The target is a DUF4145 domain-containing protein from Enterobacteriaceae. Its site is mostly helical, a hydrophobic patch set among charged side chains and bordered by loops. The binder is a nanobody.

Target sequence: MDFLTFFSKLIEALAWPSVIVFVTHRYKSVLSGLLKSVTSLKVGEHFNATFSAQANEVAIASEEELPQELSTVQISLEKQILDLPPRLAILDAWKMVEDAIIFSLDKNNLMTTITMKEEIIRRTPQKGLLLLRNKGYLTTKQARLMNELRMMRNKVIHANLGIEPTQEDAENYVRSALAFINLLKNE

Starting nanobody: QVQLVESGGALVQPGGSLRLSCAASGFTSPGNFMRWYRQAPGKEREWVAGILTYVDIIKYEDSVKGRFTISRDDARNTVYLQMNSLKPEDTAVYYCAKIDSLPSGDYYTYWGQGTQVTVSS

A model of the two together, with the target as the first chain:
Amino acid sequence: MDFLTFFSKLIEALAWPSVIVFVTHRYKSVLSGLLKSVTSLKVGEHFNATFSAQANEVAIASEEELPQELSTVQISLEKQILDLPPRLAILDAWKMVEDAIIFSLDKNNLMTTITMKEEIIRRTPQKGLLLLRNKGYLTTKQARLMNELRMMRNKVIHANLGIEPTQEDAENYVRSALAFINLLKNE
Amino acid sequence: QVQLVESGGALVQPGGSLRLSCAASGFTSPGNFMRWYRQAPGKEREWVAGILTYVDIIKYEDSVKGRFTISRDDARNTVYLQMNSLKPEDTAVYYCAKIDSLPSGDYYTYWGQGTQVTVSS
């Protein structure tokens, strides 16, 4: 083996270790960036996991409290809502529950106009649910579950929480919403 | 600006039929909660029928079930009340009402002027 061949083999032998050292060093830089990204994702995953757990818990409790049968119109409505992005599906489903609450309040002559000084009759969905409960149209458990749906919609609206509902979350929410609409329809 | 206009009230014989109409105009939101009330002389106003079609809610007061039918034309923002097998007890002023939401999140009920229905021989 002459000296030129020896040095050629030596250079070749160091080429791969040099690549490995370079890649390892580059990997450390990328890992630092990844740790920042993972921390940000971890916070978002916590809010999403908590939301998904709430959606599932409300759906299970609603199935225990309420009949789950839907009319043909409501089956078609469910399909239309669930074709929307999950966030919009939840917002639309809550609007329908809100409309059913107001319909029930009106039918039962619980929508009054108060012209006292500065106060107008405030039939917010929350106050409406309490009034329906106090008058015996809803059980305490039913009113609480419907208020859970309202609070979940509020979480979806708050941009600073960064909640991105899944399709399953929307399915659980919408099914619960339609069960409560049927409850108010049949009262 | 905001206006509910009832029409179709008349004098009819017992067993007759009438169709009431209520057209809504000047509202910024679609007429989701349109319904009928009635008030007989010396009585309180009573709820007759209501409709919320897009979530499949239609309800009637017990005394009119099977005789009255509420329907809605979304294109015309109009609600109808088909009244069949009319009885003298159905004699009343019939009012259309609409609930609308405010930016504050509160709800107001808007009333029409009423249309007279009289059922007598």
């Amino acid at each position: 083996m002459d000296f030129l061949t020896f040095f050629s083999k030596l250079i070749e032998a160091l080429a791969w270790p040099s690549v490995i050292v370079f890649v390892t060093h580059r990997y450390k830089s990328v890992l630092s960036g990844l740790l920042k990204s993972v921390t940000s994702l971890k916070v978002g995953e916590h809010f999403n996991a908590t939301f998904s757990a709430q959606a599932n818990e409300v759906a299970i409790a609603s199935e225990e409290e309420l009949p789950q049968e839907l009319s043909t119109v409501q089956i078609s409505l469910e399909k239309q809502i669930l074709d929307l992005p999950p966030r919009l599906a939840i917002l639309d489903a809550w609007k329908m529950v809100e409309d059913a609450i107001i319909f029930s309040l009106d039918k039962n002559n619980l929508m009054t106009t108060i012209t006292m000084k500065e106060e107008i009759i405030r039939r917010t969905p929350q106050k409406g649910l309490l009034l329906l409960r106090n008058k015996g149209y809803l059980t305490t458990k039913q009113a609480r579950l419907m208020n859970e749906l309202r609070m979940m919609r509020n979480k979806v609206i708050h941009a600073n929480l960064g909640i991105e509902p899944t399709q399953e979350d929307a399915e659980n929410y919408v099914r619960s919403a339609l069960a409560f609409i049927n409850l108010l329809k049949n009262e | 600006q905001v206006q509910l206009v009832e029409s179709g009230g008349a004098l009819v014989q017992p067993g007759g039929s009438l169709r009431l109409s209520c057209a809504a105009s000047g509202f910024t939101s679609p007429g989701n909660f349109m319904r009928w009330y009635r008030q007989a002389p010396g009585k309180e106003r009573e709820w007759v029928a209501g409709i919320l079609t897009y979530v499949d809610i239609i309800k009637y007061e017990d005394s009119v079930k099977g005789r009255f039918t509420i329907s809605r034309d979304d294109a015309r923002n109009t609600v109808y009340l088909q009244m069949n097998s009319l009885k003298p007890e159905d004699t009343a002023v019939y009012y259309c009402a609409k609930i609308d939401s405010l930016p504050s999140g509160d709800y107001y009920t808007y009333w029409g002027q009423g249309t007279q229905v009289t059922v007598s021989s």

Residues are numbered sequentially along each chain, not by an antibody scheme. Every structure and binding effect here is computed rather than measured. Each mutant is made from, and compared with, the baseline, meaning the best design so far.

We begin in CDR2 with L52Y, where the leucine rests against target D99 and F103. The predicted effect on binding: a large impairment. The mutant cannot be placed reliably on the target, so there are no new contacts to read. A tyrosine ring may simply be too bulky here.

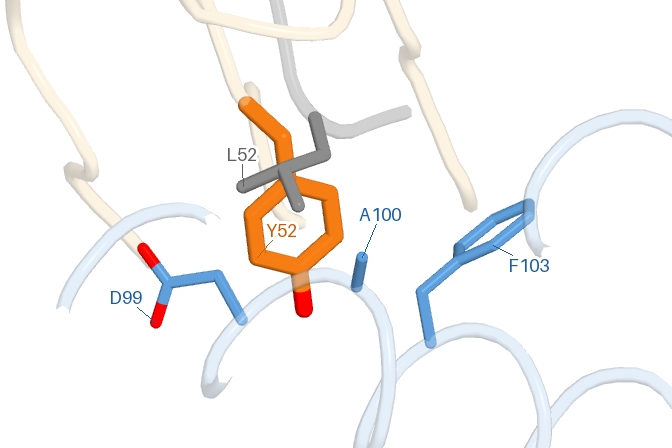
L52Y beside target D99, A100 and F103, with the old side chain gray, the new one orange and target residues blue. These views use one predicted model apiece and draw its polar contacts as dashes; a bond that most other predictions lack is treated as absent in the text.

T53S removes a methyl group from the neighboring threonine, which only grazes target V73. The edit is expected to improve binding, and it joins the baseline. Serine grazes V73 just as threonine does, so the contacts do not explain the gain.

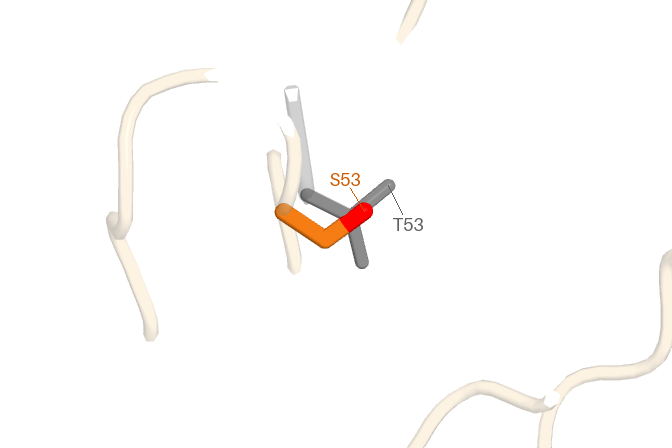
T53S, with no target residue near enough to be drawn.

Y54D replaces a CDR2 tyrosine that lies against target M96 and hydrogen-bonds to D99. The change seems to hurt predicted binding badly. No dependable pose emerges, plausibly because aspartate gives up the ring covering M96 and brings a negative charge toward the acidic D99.

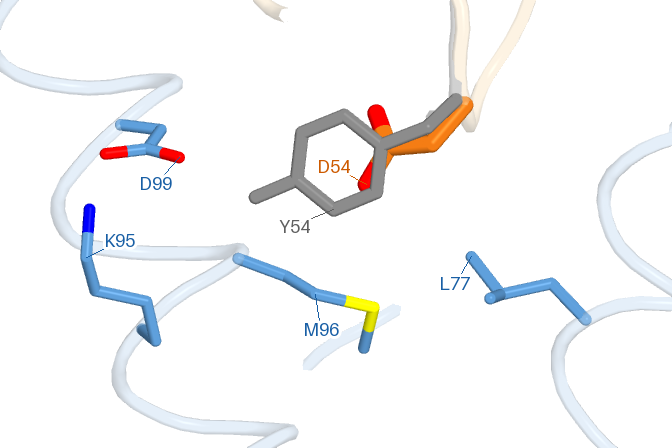
Y54D laid onto the baseline pose, with target L77, K95, M96 and D99.

In CDR3, S101R lengthens a serine that just reaches target K95. Swapped into the baseline, it leaves predicted binding about the same and is not kept. The arginine forms a salt bridge with target E98 but also approaches target R153, so attraction and repulsion may cancel.

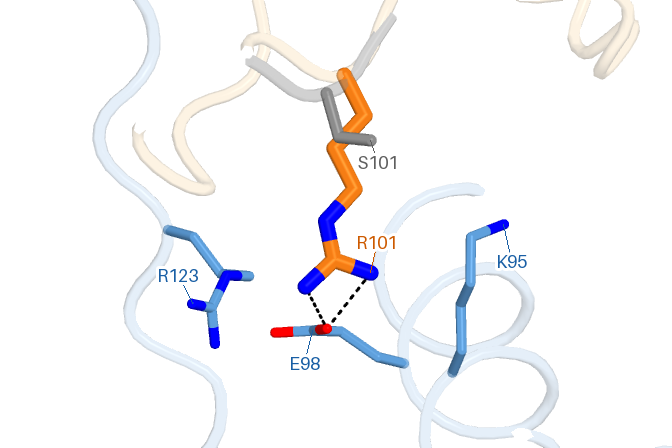
S101R with target K95, E98 and R123.

V55A/S101P alters two loops together. The CDR2 valine nestles against target M96 and I181 and has a backbone hydrogen bond to Q74, while the serine brushes target K95. The forecast for binding: probable severe impairment. The model settles on no convincing complex. Alanine may underfill the hydrophobic patch, or proline may distort CDR3, and this mutant cannot separate the two.

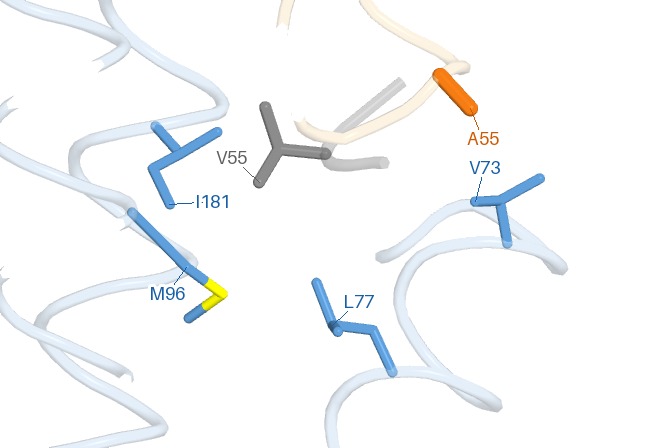
V55A laid onto the baseline pose, with target V73, L77, M96 and I181.

D56R reverses a charge in CDR2. The aspartate hydrogen-bonds to target S71, leans on V73, and holds K185 through both a salt bridge and a backbone hydrogen bond. The edit is expected to weaken binding greatly. The mutant's placement is uncertain, likely because arginine turns an attraction to K185 into repulsion.

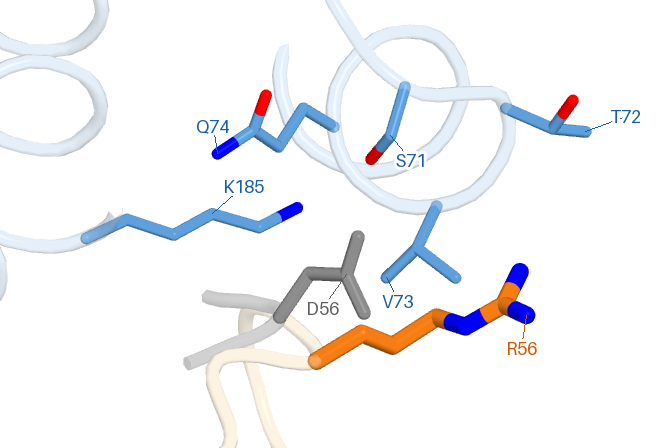
D56R laid onto the baseline pose, with target S71, V73, Q74 and K185.

I99L moves a side-chain branch in CDR3, where the isoleucine sits against target I102 and D106. The change seems to do little to predicted binding, and isoleucine stays. Leucine makes only glancing contact with I102, which suggests that this position tolerates somewhat looser packing.

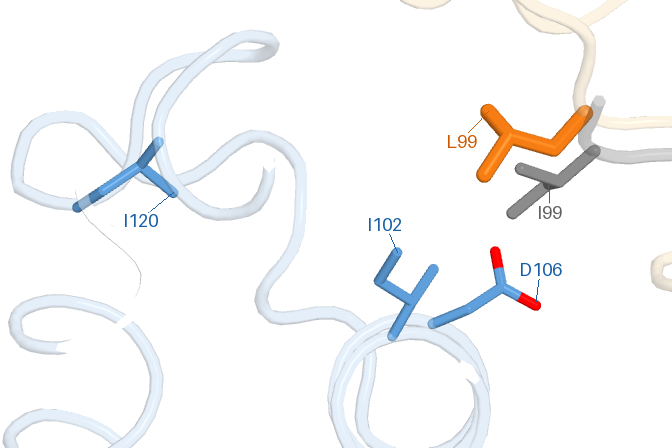
I99L with target I102, D106 and I120.

T109M alters a CDR3 threonine that has no lasting contact with the target. Placed in the baseline, it sharply impairs modelled binding. There is no trustworthy pose, and no lost contact accounts for the result. An effect on the loop's shape is one possibility.

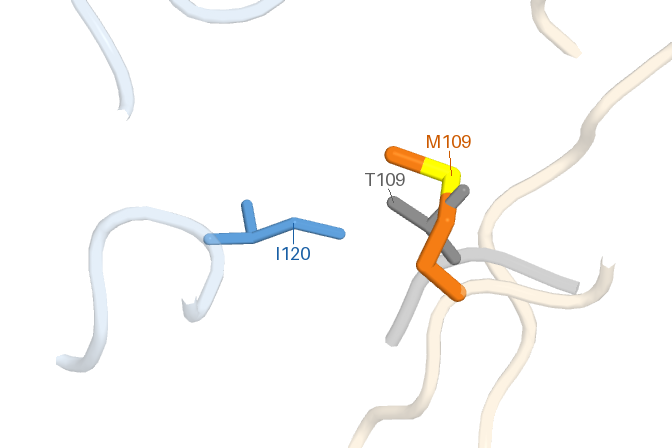
T109M laid onto the baseline pose, with target I120.

T109D puts an acid in place of that same threonine. The prediction for binding: probable improvement, so the baseline now carries T53S/T109D. The aspartate lightly touches target I121, too little to explain the gain. Perhaps a short, negative side chain suits the target loop bearing R122 and R123 better than a neutral threonine or a long, hydrophobic methionine.

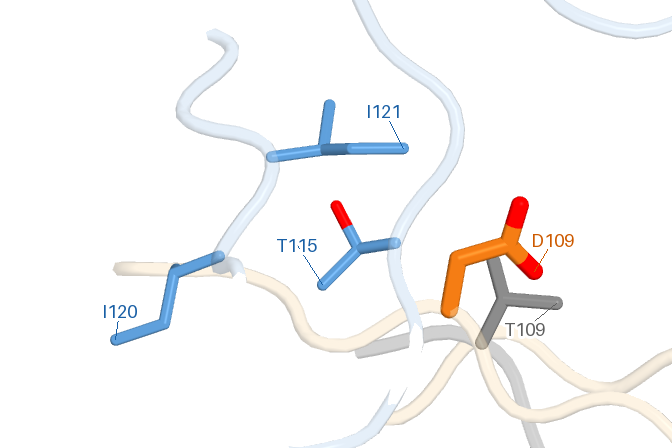
T109D with target T115, I120 and I121.

Y107R replaces a CDR3 tyrosine that hydrogen-bonds to target E98 and lies against I102. It is expected to leave binding much as it is, and the tyrosine remains. Arginine forms a salt bridge with E98, contacts I102 and I121, and bonds backbone to backbone with I121. Its long stem and charged tip apparently stand in for the ring and hydroxyl.

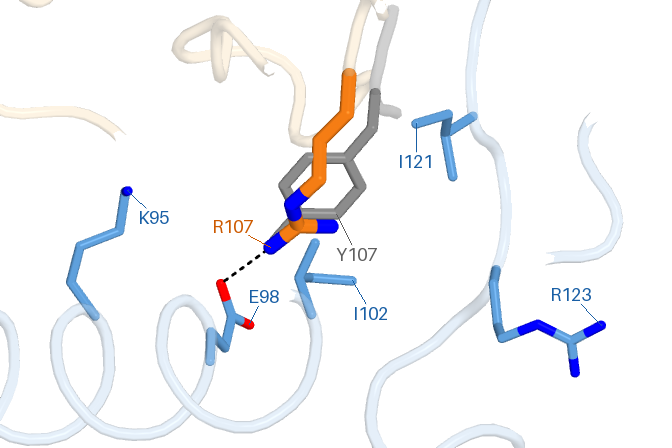
Y107R with target K95, E98, I102, I121 and R123.

In CDR1, R35H shortens an arginine that presses against target D106 and forms a salt bridge with it. In the model, the change seems to hurt binding a great deal. No credible bound arrangement appears. Histidine, shorter and mostly uncharged at neutral pH, probably cannot sustain the ion pair.

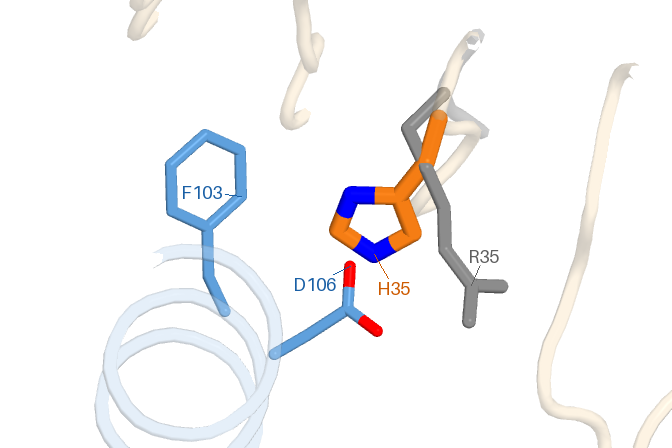
R35H laid onto the baseline pose, with target F103 and D106.

D106T concerns the binder's own D106, a CDR3 residue in faint contact with target R122. Swapped into the baseline, it does not appreciably alter computed binding and is set aside. Threonine rests against target E119 instead, possibly trading one minor contact for another.

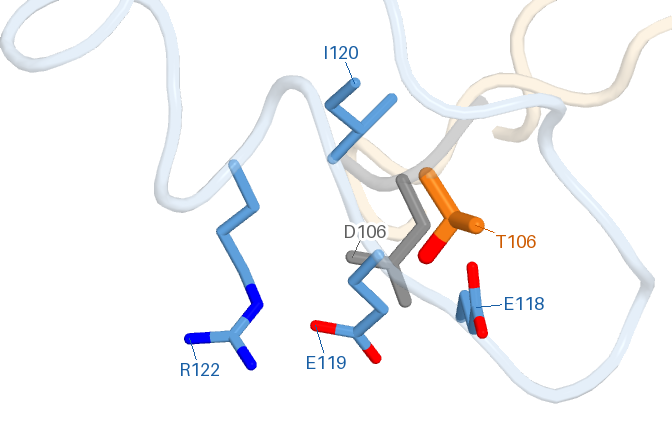
Binder D106T with target E118, E119, I120 and R122.

D106G removes that side chain near target R122 altogether. The predicted result: probably a wash, so aspartate stays. Glycine skims target I121 and R122, and binder Y107 gains contact with I121. Taken with the threonine mutant, this suggests that the side chain contributes little in this baseline.

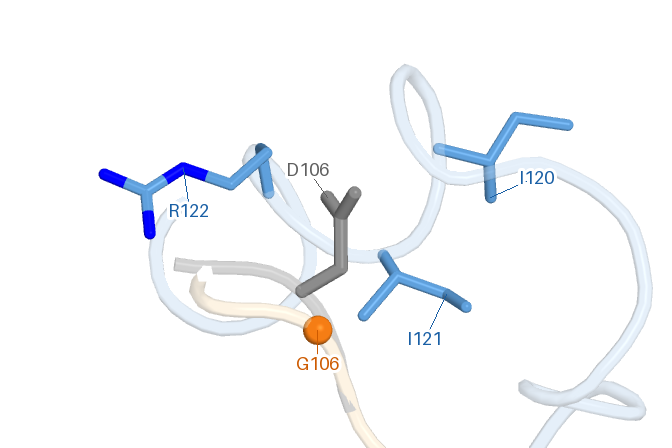
Binder D106G with target I120, I121 and R122.

Y54D returns, now on the baseline carrying T109D, where the tyrosine covers target M96 and D99 and hydrogen-bonds to D99. The edit is expected to weaken binding, though the drop is smaller than before. Aspartate only brushes target L77, and binder I57 loses its contact with target I181. Losing the ring and adding an acid near D99 remains the likely explanation on both backgrounds.

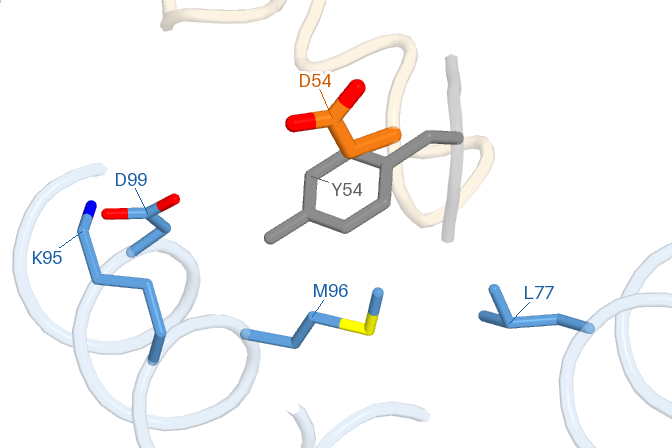
Y54D with target L77, K95, M96 and D99.

S101R/Y108T pairs two CDR3 edits. In this baseline the serine hydrogen-bonds to target K95, and the tyrosine grazes target E119 and I120. The pair seems to help predicted binding, and both edits are kept. R101 lies along K95 and forms salt bridges with target E98 and D99, though it comes near the positive target R123. T108 grazes the same residues as the tyrosine.

Elsewhere, binder I99 gains contact with target I121, binder D106 hydrogen-bonds to the backbone of target R123, and binder Y107 exchanges its hydrogen bond to target E98 for one to the backbone of target D99. The new ion pairs may contribute, but S101R alone is neutral on an earlier baseline and Y108T is never tried alone, so neither edit can take the credit.

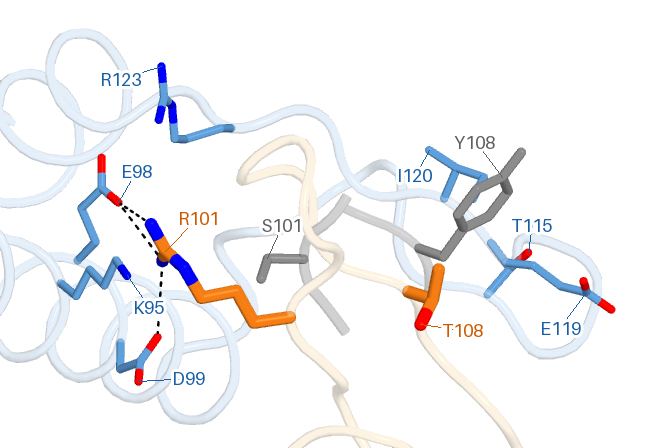
S101R/Y108T with target K95, E98, D99, E119, I120 and R123.

The best design overall is therefore T53S/S101R/Y108T/T109D. It is predicted to bind far better than the start, and its interface is modelled with confidence.

Final nanobody: QVQLVESGGALVQPGGSLRLSCAASGFTSPGNFMRWYRQAPGKEREWVAGILSYVDIIKYEDSVKGRFTISRDDARNTVYLQMNSLKPEDTAVYYCAKIDRLPSGDYTDYWGQGTQVTVSS

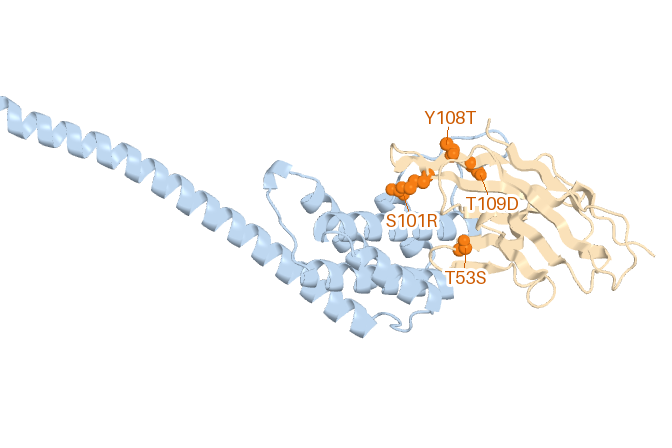
The final complex, with the target pale blue, the binder pale orange and side chains that differ from the start as orange spheres.

What does this target want? The predictions favor hydrophobic cover for its helices. Binder F33, W47, L52, I57 and I99 gather around target I102 and F103, while V55 meets target M96 and I181. Binder position 54 does better with an aromatic ring whose hydroxyl can reach target D99 than with an acid.

Around that core, they favor matched charges: a long, positive side chain at binder 35 for target D106, which also takes hydrogen bonds from framework Y37 and W47, and an acid at binder 56 for target K185. They also favor serine at 53, aspartate at 109, and arginine at 101 facing target E98 and D99 when it comes with threonine at 108. Binder positions 99, 106 and 107 tolerate the substitutions tried.

The predictions argue against a bulky ring at 52, an acid at 54, a positive charge at 56, histidine at 35, methionine at 109 and the combination V55A/S101P.